Mutating a nanobody against a cyanobacterial nucleotidyltransferase

The target is a nucleotidyltransferase from Cyanophyceae, or possibly one domain of it. Its site is a mostly helical surface where acidic side chains lie among polar and hydrophobic ones.

Target sequence: MRDYTERLKDIQEAITDIEKYAVRGEKAFFENELIQVWIIHHLQIIGEASSTIPESFTRLHSEIPWQDMKDFRNLVVHEYFRVNLDTVWSITQEEIPDLKQKINQILL

Starting nanobody: EVQLVESGGGVVQPGGSLRLSCVASRIDDPIRIMAWYRQTPGNQRDWLATIWYSGRPSYADSVKGRFTVSRDNAKNTVYLQMNSLRPEDTALYYCRDEDRGYWGQGTLVTVSS

Modelled complex:
């Protein structure tokens, strides 16, 4: 099994975990610290998994924004929850659905 | 220590345009995630737009379609193009390093007839 396949499955699983609570909507996200922490944590998991996928693979799939995904790690690592929650919410609504479709296609 | 300097603010009539710049200096690593905010007196800072290192943008609904964020990574500069300006866009505009949490000092935009 290629090492990147396990990392892609890690990303796929993290996306599912994000969706689990993002579907409760914007109001729930901004009002519930546990949902905020949960979503940020799984974005970080996506970032960490993305950082270990070899360039030989990522160059073949330029449709995926690999560098932006790696940068998800920065949402928490340097400062506790100093990231703007509006930015986090926009990722769940604008980036995650597209990423899900692309990752699912690769893993078929 | 990271230093962020906004510029390009000024006075413009309704319907006009302005382009703001935010230059980052004193950095060892590139700033990956930058954002624009604005603040009116007596209110909290409102998020407007975020831009990733790749150039991928996100926008608040209130400015979507009127404002465009972009970046020049070689210059460590982020831009905010503001079109179709309205009096309610009058505010102090800040850029923020979303990675490190540092703010610029702000540039004033006034939209009035």
């Amino acid at each position: 099994m290629r090492d990147y396949t396990e990392r892609l499955k890690d990303i796929q699983e993290a996306i599912t975990d994000i969706e689990k609570y993002a579907v409760r909507g914007e109001k729930a996200f901004f009002e519930n610290e546990l949902i905020q922490v949960w979503i940020i944590h799984h974005l970080q998991i996506i970032g960490e998994a993305s950082s270990t996928i070899p360039e030989s693979f990522t160059r073949l799939h330029s449709e995926i924004p690999w560098q932006d995904m790696k940068d998800f790690r920065n949402l928490v690592v340097h400062e506790y929850f100093r990231v703007n929650l509006d930015t986090v919410w926009s990722i769940t609504q604008e980036e995650i659905p597209d990423l899900k479709q692309k990752i699912n296609q690769i893993l078929l | 220590e990271v230093q962020l300097v906004e510029s390009g603010g000024g006075v413009v009539q309704p319907g006009g345009s302005l382009r703001l710049s935010c230059v980052a200096s004193r950095i060892d690593d590139p700033i990956r995630i930058m954002a624009w905010y604005r603040q009116t007196p007596g209110n909290q800072r409102d998020w407007l737009a975020t831009i990733w290192y790749s150039g991928r943008p996100s926008y608040a609904d209130s400015v979507k379609g009127r404002f465009t964020v972009s970046r020049d990574n070689a210059k460590n500069t982020v831009y905010l193009q503001m079109n179709s300006l309205r009096p309610e866009d009058t505010a102090l505009y800040y850029c923020r390093d979303e990675d490190r949490g540092y703010w610029g000092q702000g540039t004033l935009v006034t939209v009035s007839s």

Nothing here is measured: every structure and every effect on binding comes from a computer prediction. Residues are numbered sequentially along each chain, without an antibody numbering scheme.

At the start, the nanobody's CDR1 rests on target D71, its CDR2 reaches target D68, T87, I91 and E95, and its CDR3 meets target N74. All mutations are in the nanobody, and each mutant is built from and compared with the current lead, initially the starting design.

What happens with Y53F and D99I?

Prediction: The mutant ranks worse. Y53 in CDR2 only grazes target D71, while D99 in CDR3 hydrogen-bonds to and packs against target N74. Isoleucine cannot make that side-chain bond, but the mutant has no reliable pose, and either mutation could be responsible.

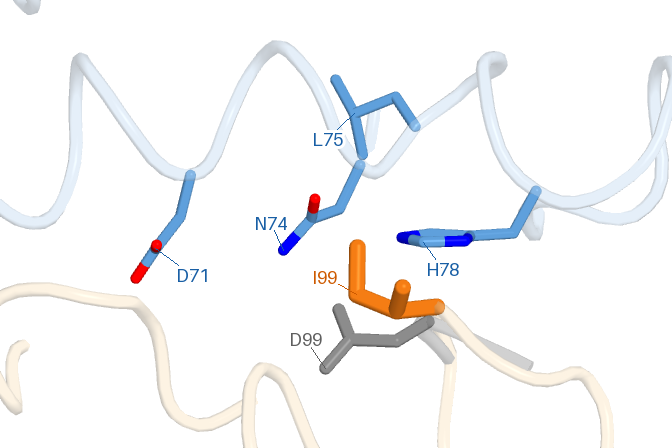
D99I is overlaid on the earlier pose near target D71, N74, L75 and H78, with the old side chain gray, the new one orange and target residues blue. Each close-up shows one of several predicted models, with close polar atoms joined by dashes; the text counts only contacts that most of the models share.

How do I33V and R100L fare?

Prediction: They are expected to reduce affinity. I33 in CDR1 lies against target D71, and R100 in CDR3 has no lasting target contact. The shorter valine may fill the space less well, though the model cannot place this mutant with confidence.

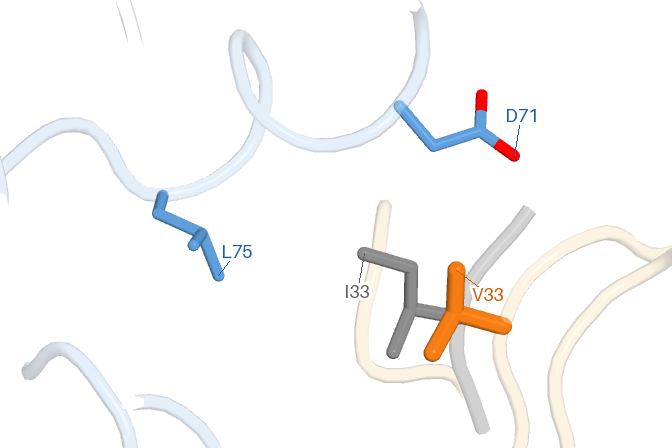
I33V is shown beside target D71 and L75.

What do S54Y and D99Q do?

Prediction: The calculation disfavors them and leaves the binding mode uncertain. S54 in CDR2 hydrogen-bonds to target D68, where tyrosine may be too bulky. Glutamine keeps position 99 polar but is longer than the aspartate that meets target N74.

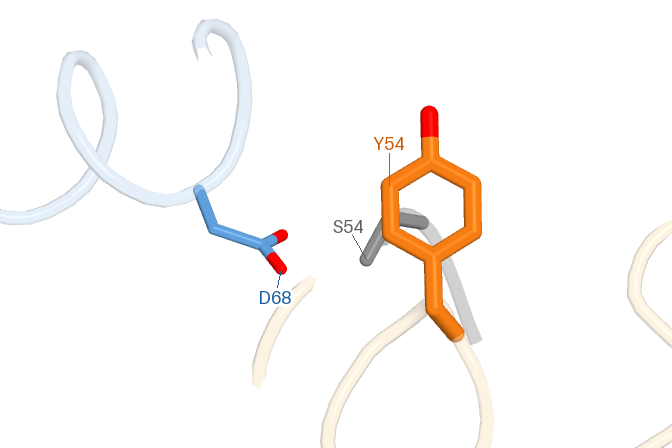
S54Y is shown with target D68.

What about S58E with D99P?

Prediction: This is expected to be a weaker binder, and no clear pose emerges. S58 in CDR2 brushes target S90, E94 and E95, so glutamate could bring like charges together. Proline gives up the side-chain bond to target N74 and may constrain CDR3.

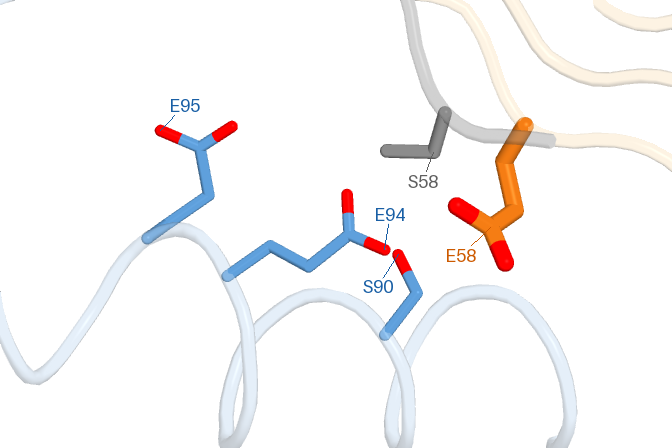
S58E appears near target S90, E94 and E95.

How does R32L with S54E compare?

Prediction: The pair is predicted to diminish binding. R32 in CDR1 packs against target D71, and S54 bonds to target D68. Removing a positive charge and adding a negative one plausibly suits these aspartates poorly, although the new contacts cannot be established.

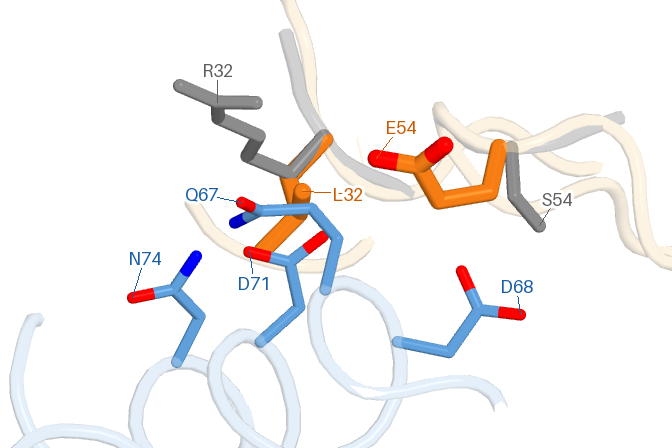
R32L and S54E are overlaid on the earlier pose by target Q67, D68, D71 and N74.

What follows from R32M and S54G?

Prediction: The mutant ranks worse, with no dependable placement. Methionine keeps much of arginine's reach toward target D71 but none of its charge, and glycine lacks the hydroxyl that bonds to target D68. Either loss could matter.

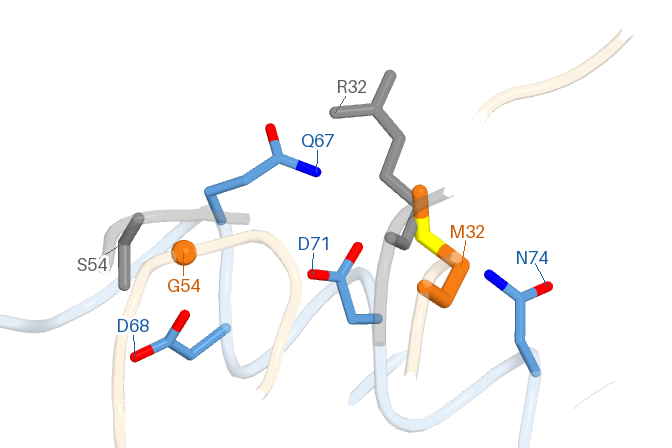
R32M and S54G are shown with target Q67, D68, D71 and N74.

How do S54N and S58A perform?

Prediction: They are expected to reduce affinity. Asparagine could in principle donate a hydrogen bond to target D68, though with different geometry, and alanine removes a hydroxyl that only skims target S90, E94 and E95. The pose is too uncertain to explain the decline.

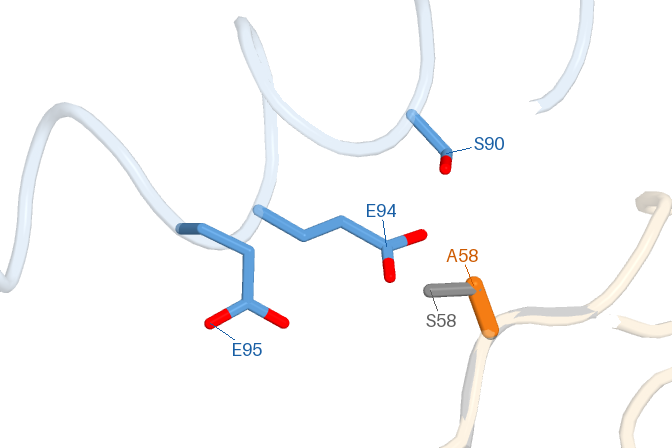
S58A is overlaid on the earlier pose near target S90, E94 and E95.

What if R32L is paired with R96N?

Prediction: The combination is disfavored by the calculation and yields no trustworthy complex. Leucine again removes the charge beside target D71. R96 in CDR3 hydrogen-bonds to the backbone of target R82, which the shorter asparagine may not reach.

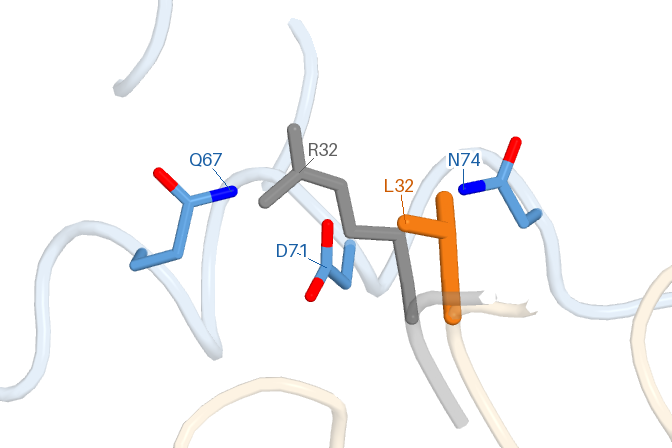
R32L is shown near target Q67, D71 and N74.

What is the effect of R32D and Y53E?

Prediction: A weaker binder is expected. R32 rests on target D71 and Y53 just reaches it, so both mutations put negative charge near an aspartate. Repulsion is a reasonable guess, with no settled pose to confirm it.

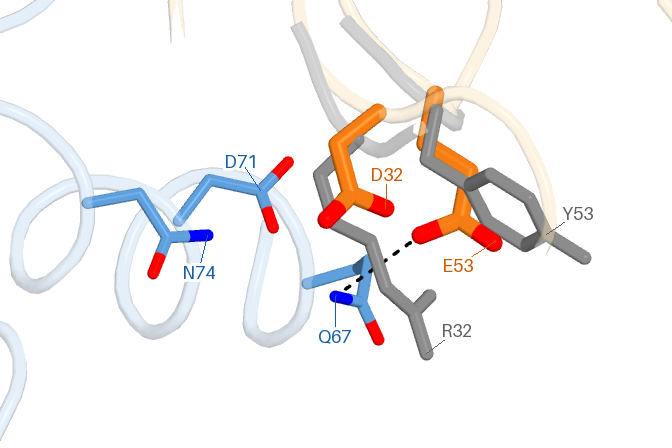
R32D and Y53E appear with target Q67, D71 and N74.

What happens with P30S and D99L?

Prediction: They are expected to enhance affinity. Position 30 in CDR1 makes no persistent target contact as either proline or serine. L99 loses the hydrogen bond to target N74 but still packs there and now reaches target L75, suggesting that a hydrophobic side chain suits this spot. In CDR2, Y53 gains packing on target Q67, and the backbones of Y53 and S54 bond to target D68.

Leucine offers the more direct explanation, but P30S could help by relaxing its loop. The earlier isoleucine, glutamine and proline at 99 each had a different partner mutation, so they do not settle the matter. P30S and D99L are both carried forward in the current lead.

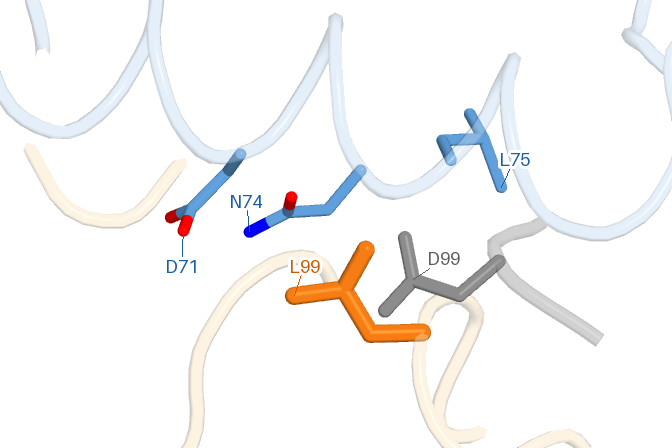
D99L is shown with target D71, N74 and L75.

How do S54R and R56K fare?

Prediction: The mutant ranks far worse and cannot be reliably positioned. In the current lead, S54 holds target D68 through both backbone and side chain. R56 in CDR2 packs on target P65 and E95 and forms salt bridges with E95 and D98, close to the target's like-charged K102. Lysine keeps that charge, while arginine at 54 may be too large despite complementing D68.

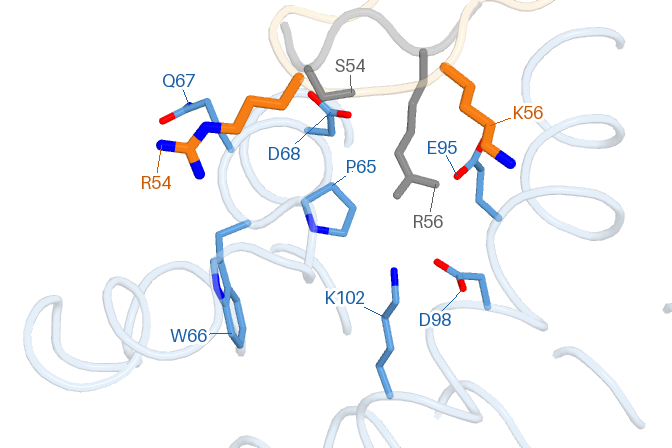
S54R and R56K are overlaid on the earlier pose near target P65, D68, E95, D98 and K102.

What about R32H with S54K?

Prediction: Binding is predicted to diminish sharply, and the pose becomes unclear. R32 forms a salt bridge with target D71 in the current lead, which a mostly neutral histidine would struggle to keep. Lysine replaces serine's short link to target D68 with a long, flexible chain.

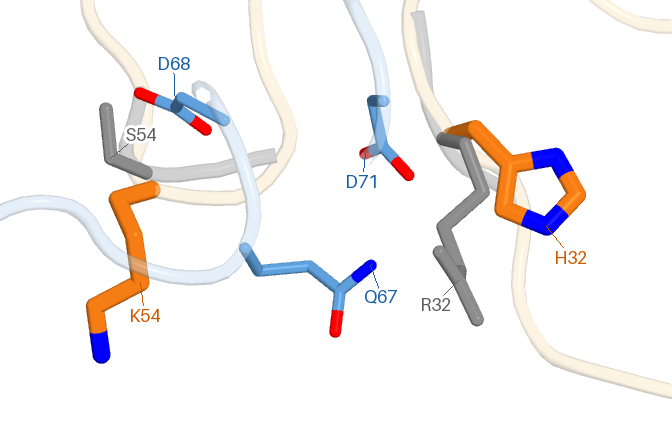
R32H and S54K are overlaid on the earlier pose by target Q67, D68 and D71.

What do R32W and R56K do?

Prediction: This is expected to be a much weaker binder, with no convincing arrangement on the target. Tryptophan is bulky and cannot form a salt bridge with target D71. Lysine could still pair with target E95 and D98, but its own effect cannot be separated out.

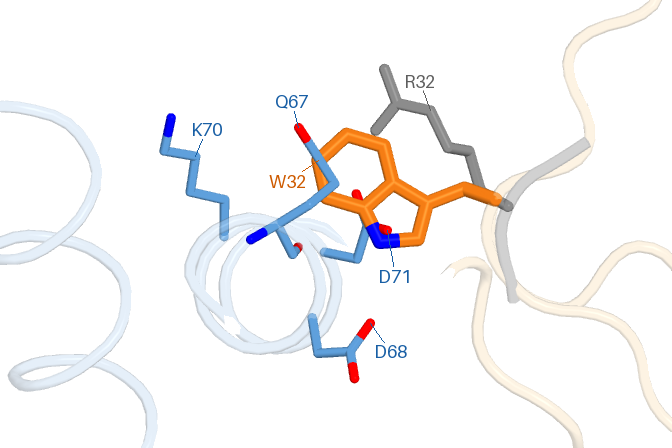
R32W is overlaid on the earlier pose near target Q67, D68, K70 and D71.

How does W52L with R56K compare?

Prediction: The pair is predicted to boost binding greatly. W52 in CDR2 packs on target D68, F72, T87 and I91; the smaller L52 keeps D68 and I91 and adds E95 as the pose shifts. K56 retains the salt bridges to target E95 and D98, leaves P65 and K102, and both packs on target E94 and bonds to its backbone. The nanobody's W47 and T50 gain packing on target S90 and T87 respectively, and its E98 hydrogen-bonds to T87.

Less bulk at 52 may let the nanobody settle closer, and leaving K102 may ease repulsion. R56K also appeared in two poorly ranked mutants, so its partner evidently matters, but W52L is never tested alone. Both mutations join the current lead.

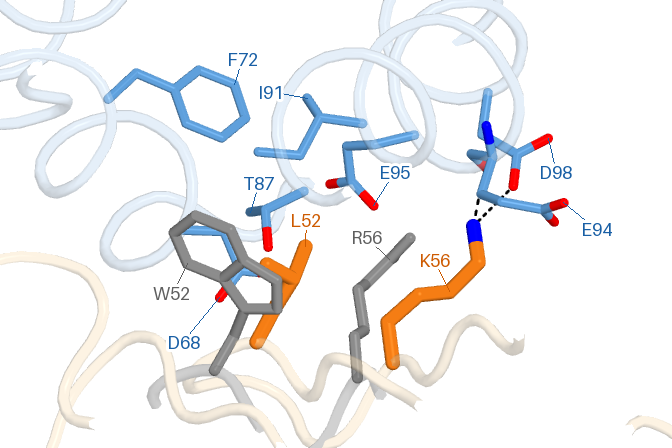
W52L and R56K are shown among target D68, F72, T87, I91, E94, E95 and D98.

What follows from T50I and L99M?

Prediction: The mutant ranks worse. In CDR2, I50 still packs on target T87 but loses threonine's hydrogen bond to it. M99 keeps leucine's contacts with target D71 and N74 but loses L75. A new bond from the nanobody's W47 to target T87 apparently does not make up for these changes.

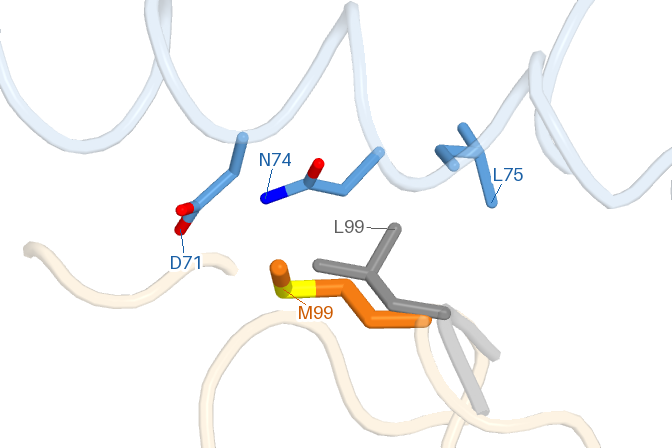
L99M is shown with target D71, N74 and L75.

How do R32V and S58T perform?

Prediction: They are expected to reduce affinity severely, leaving no credible pose. Valine cannot keep the salt bridge to target D71. S58 now hydrogen-bonds to target S90, and although threonine retains a hydroxyl, its extra methyl might crowd that contact.

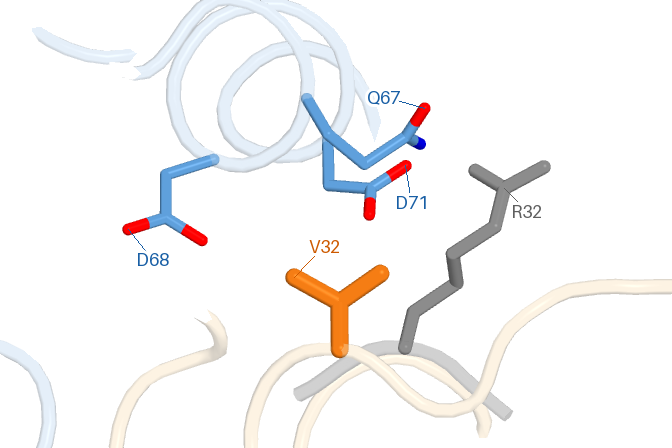
R32V is shown near target Q67, D68 and D71.

The best design overall carries P30S, W52L, R56K and D99L. It ranks far better than the start, and its interface is predicted with confidence.

Final nanobody: EVQLVESGGGVVQPGGSLRLSCVASRIDDSIRIMAWYRQTPGNQRDWLATILYSGKPSYADSVKGRFTVSRDNAKNTVYLQMNSLRPEDTALYYCRDELRGYWGQGTLVTVSS

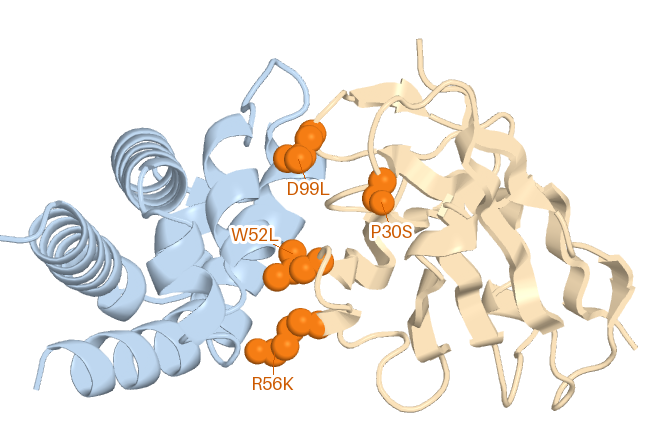
The whole final complex shows the target in pale blue, the nanobody in pale orange and the side chains that differ from the start as orange spheres.

What does this target want from a binder?

The predictions favor positive charge at the acidic patches: R32 against target D71, supported by I33, and K56 against target E95 and D98. They favor small hydroxyl side chains for close hydrogen bonds, with S54 at target D68, T50 at target T87 and S58 at target S90. Leucine suits position 52, beside target I91, and position 99, over target N74 and L75. Framework W47 on target D86 and S90, Y53 on target Q67 and E98 on target T87 complete the interface.

The calculations argue against adding negative charge near the target's acids, giving up the hydroxyl at 50, or replacing R32 or S54. Every mutant altering either of those last two ranks worse, even with a positive charge at 54. Because all mutations come in pairs, these preferences remain inferences about individual positions.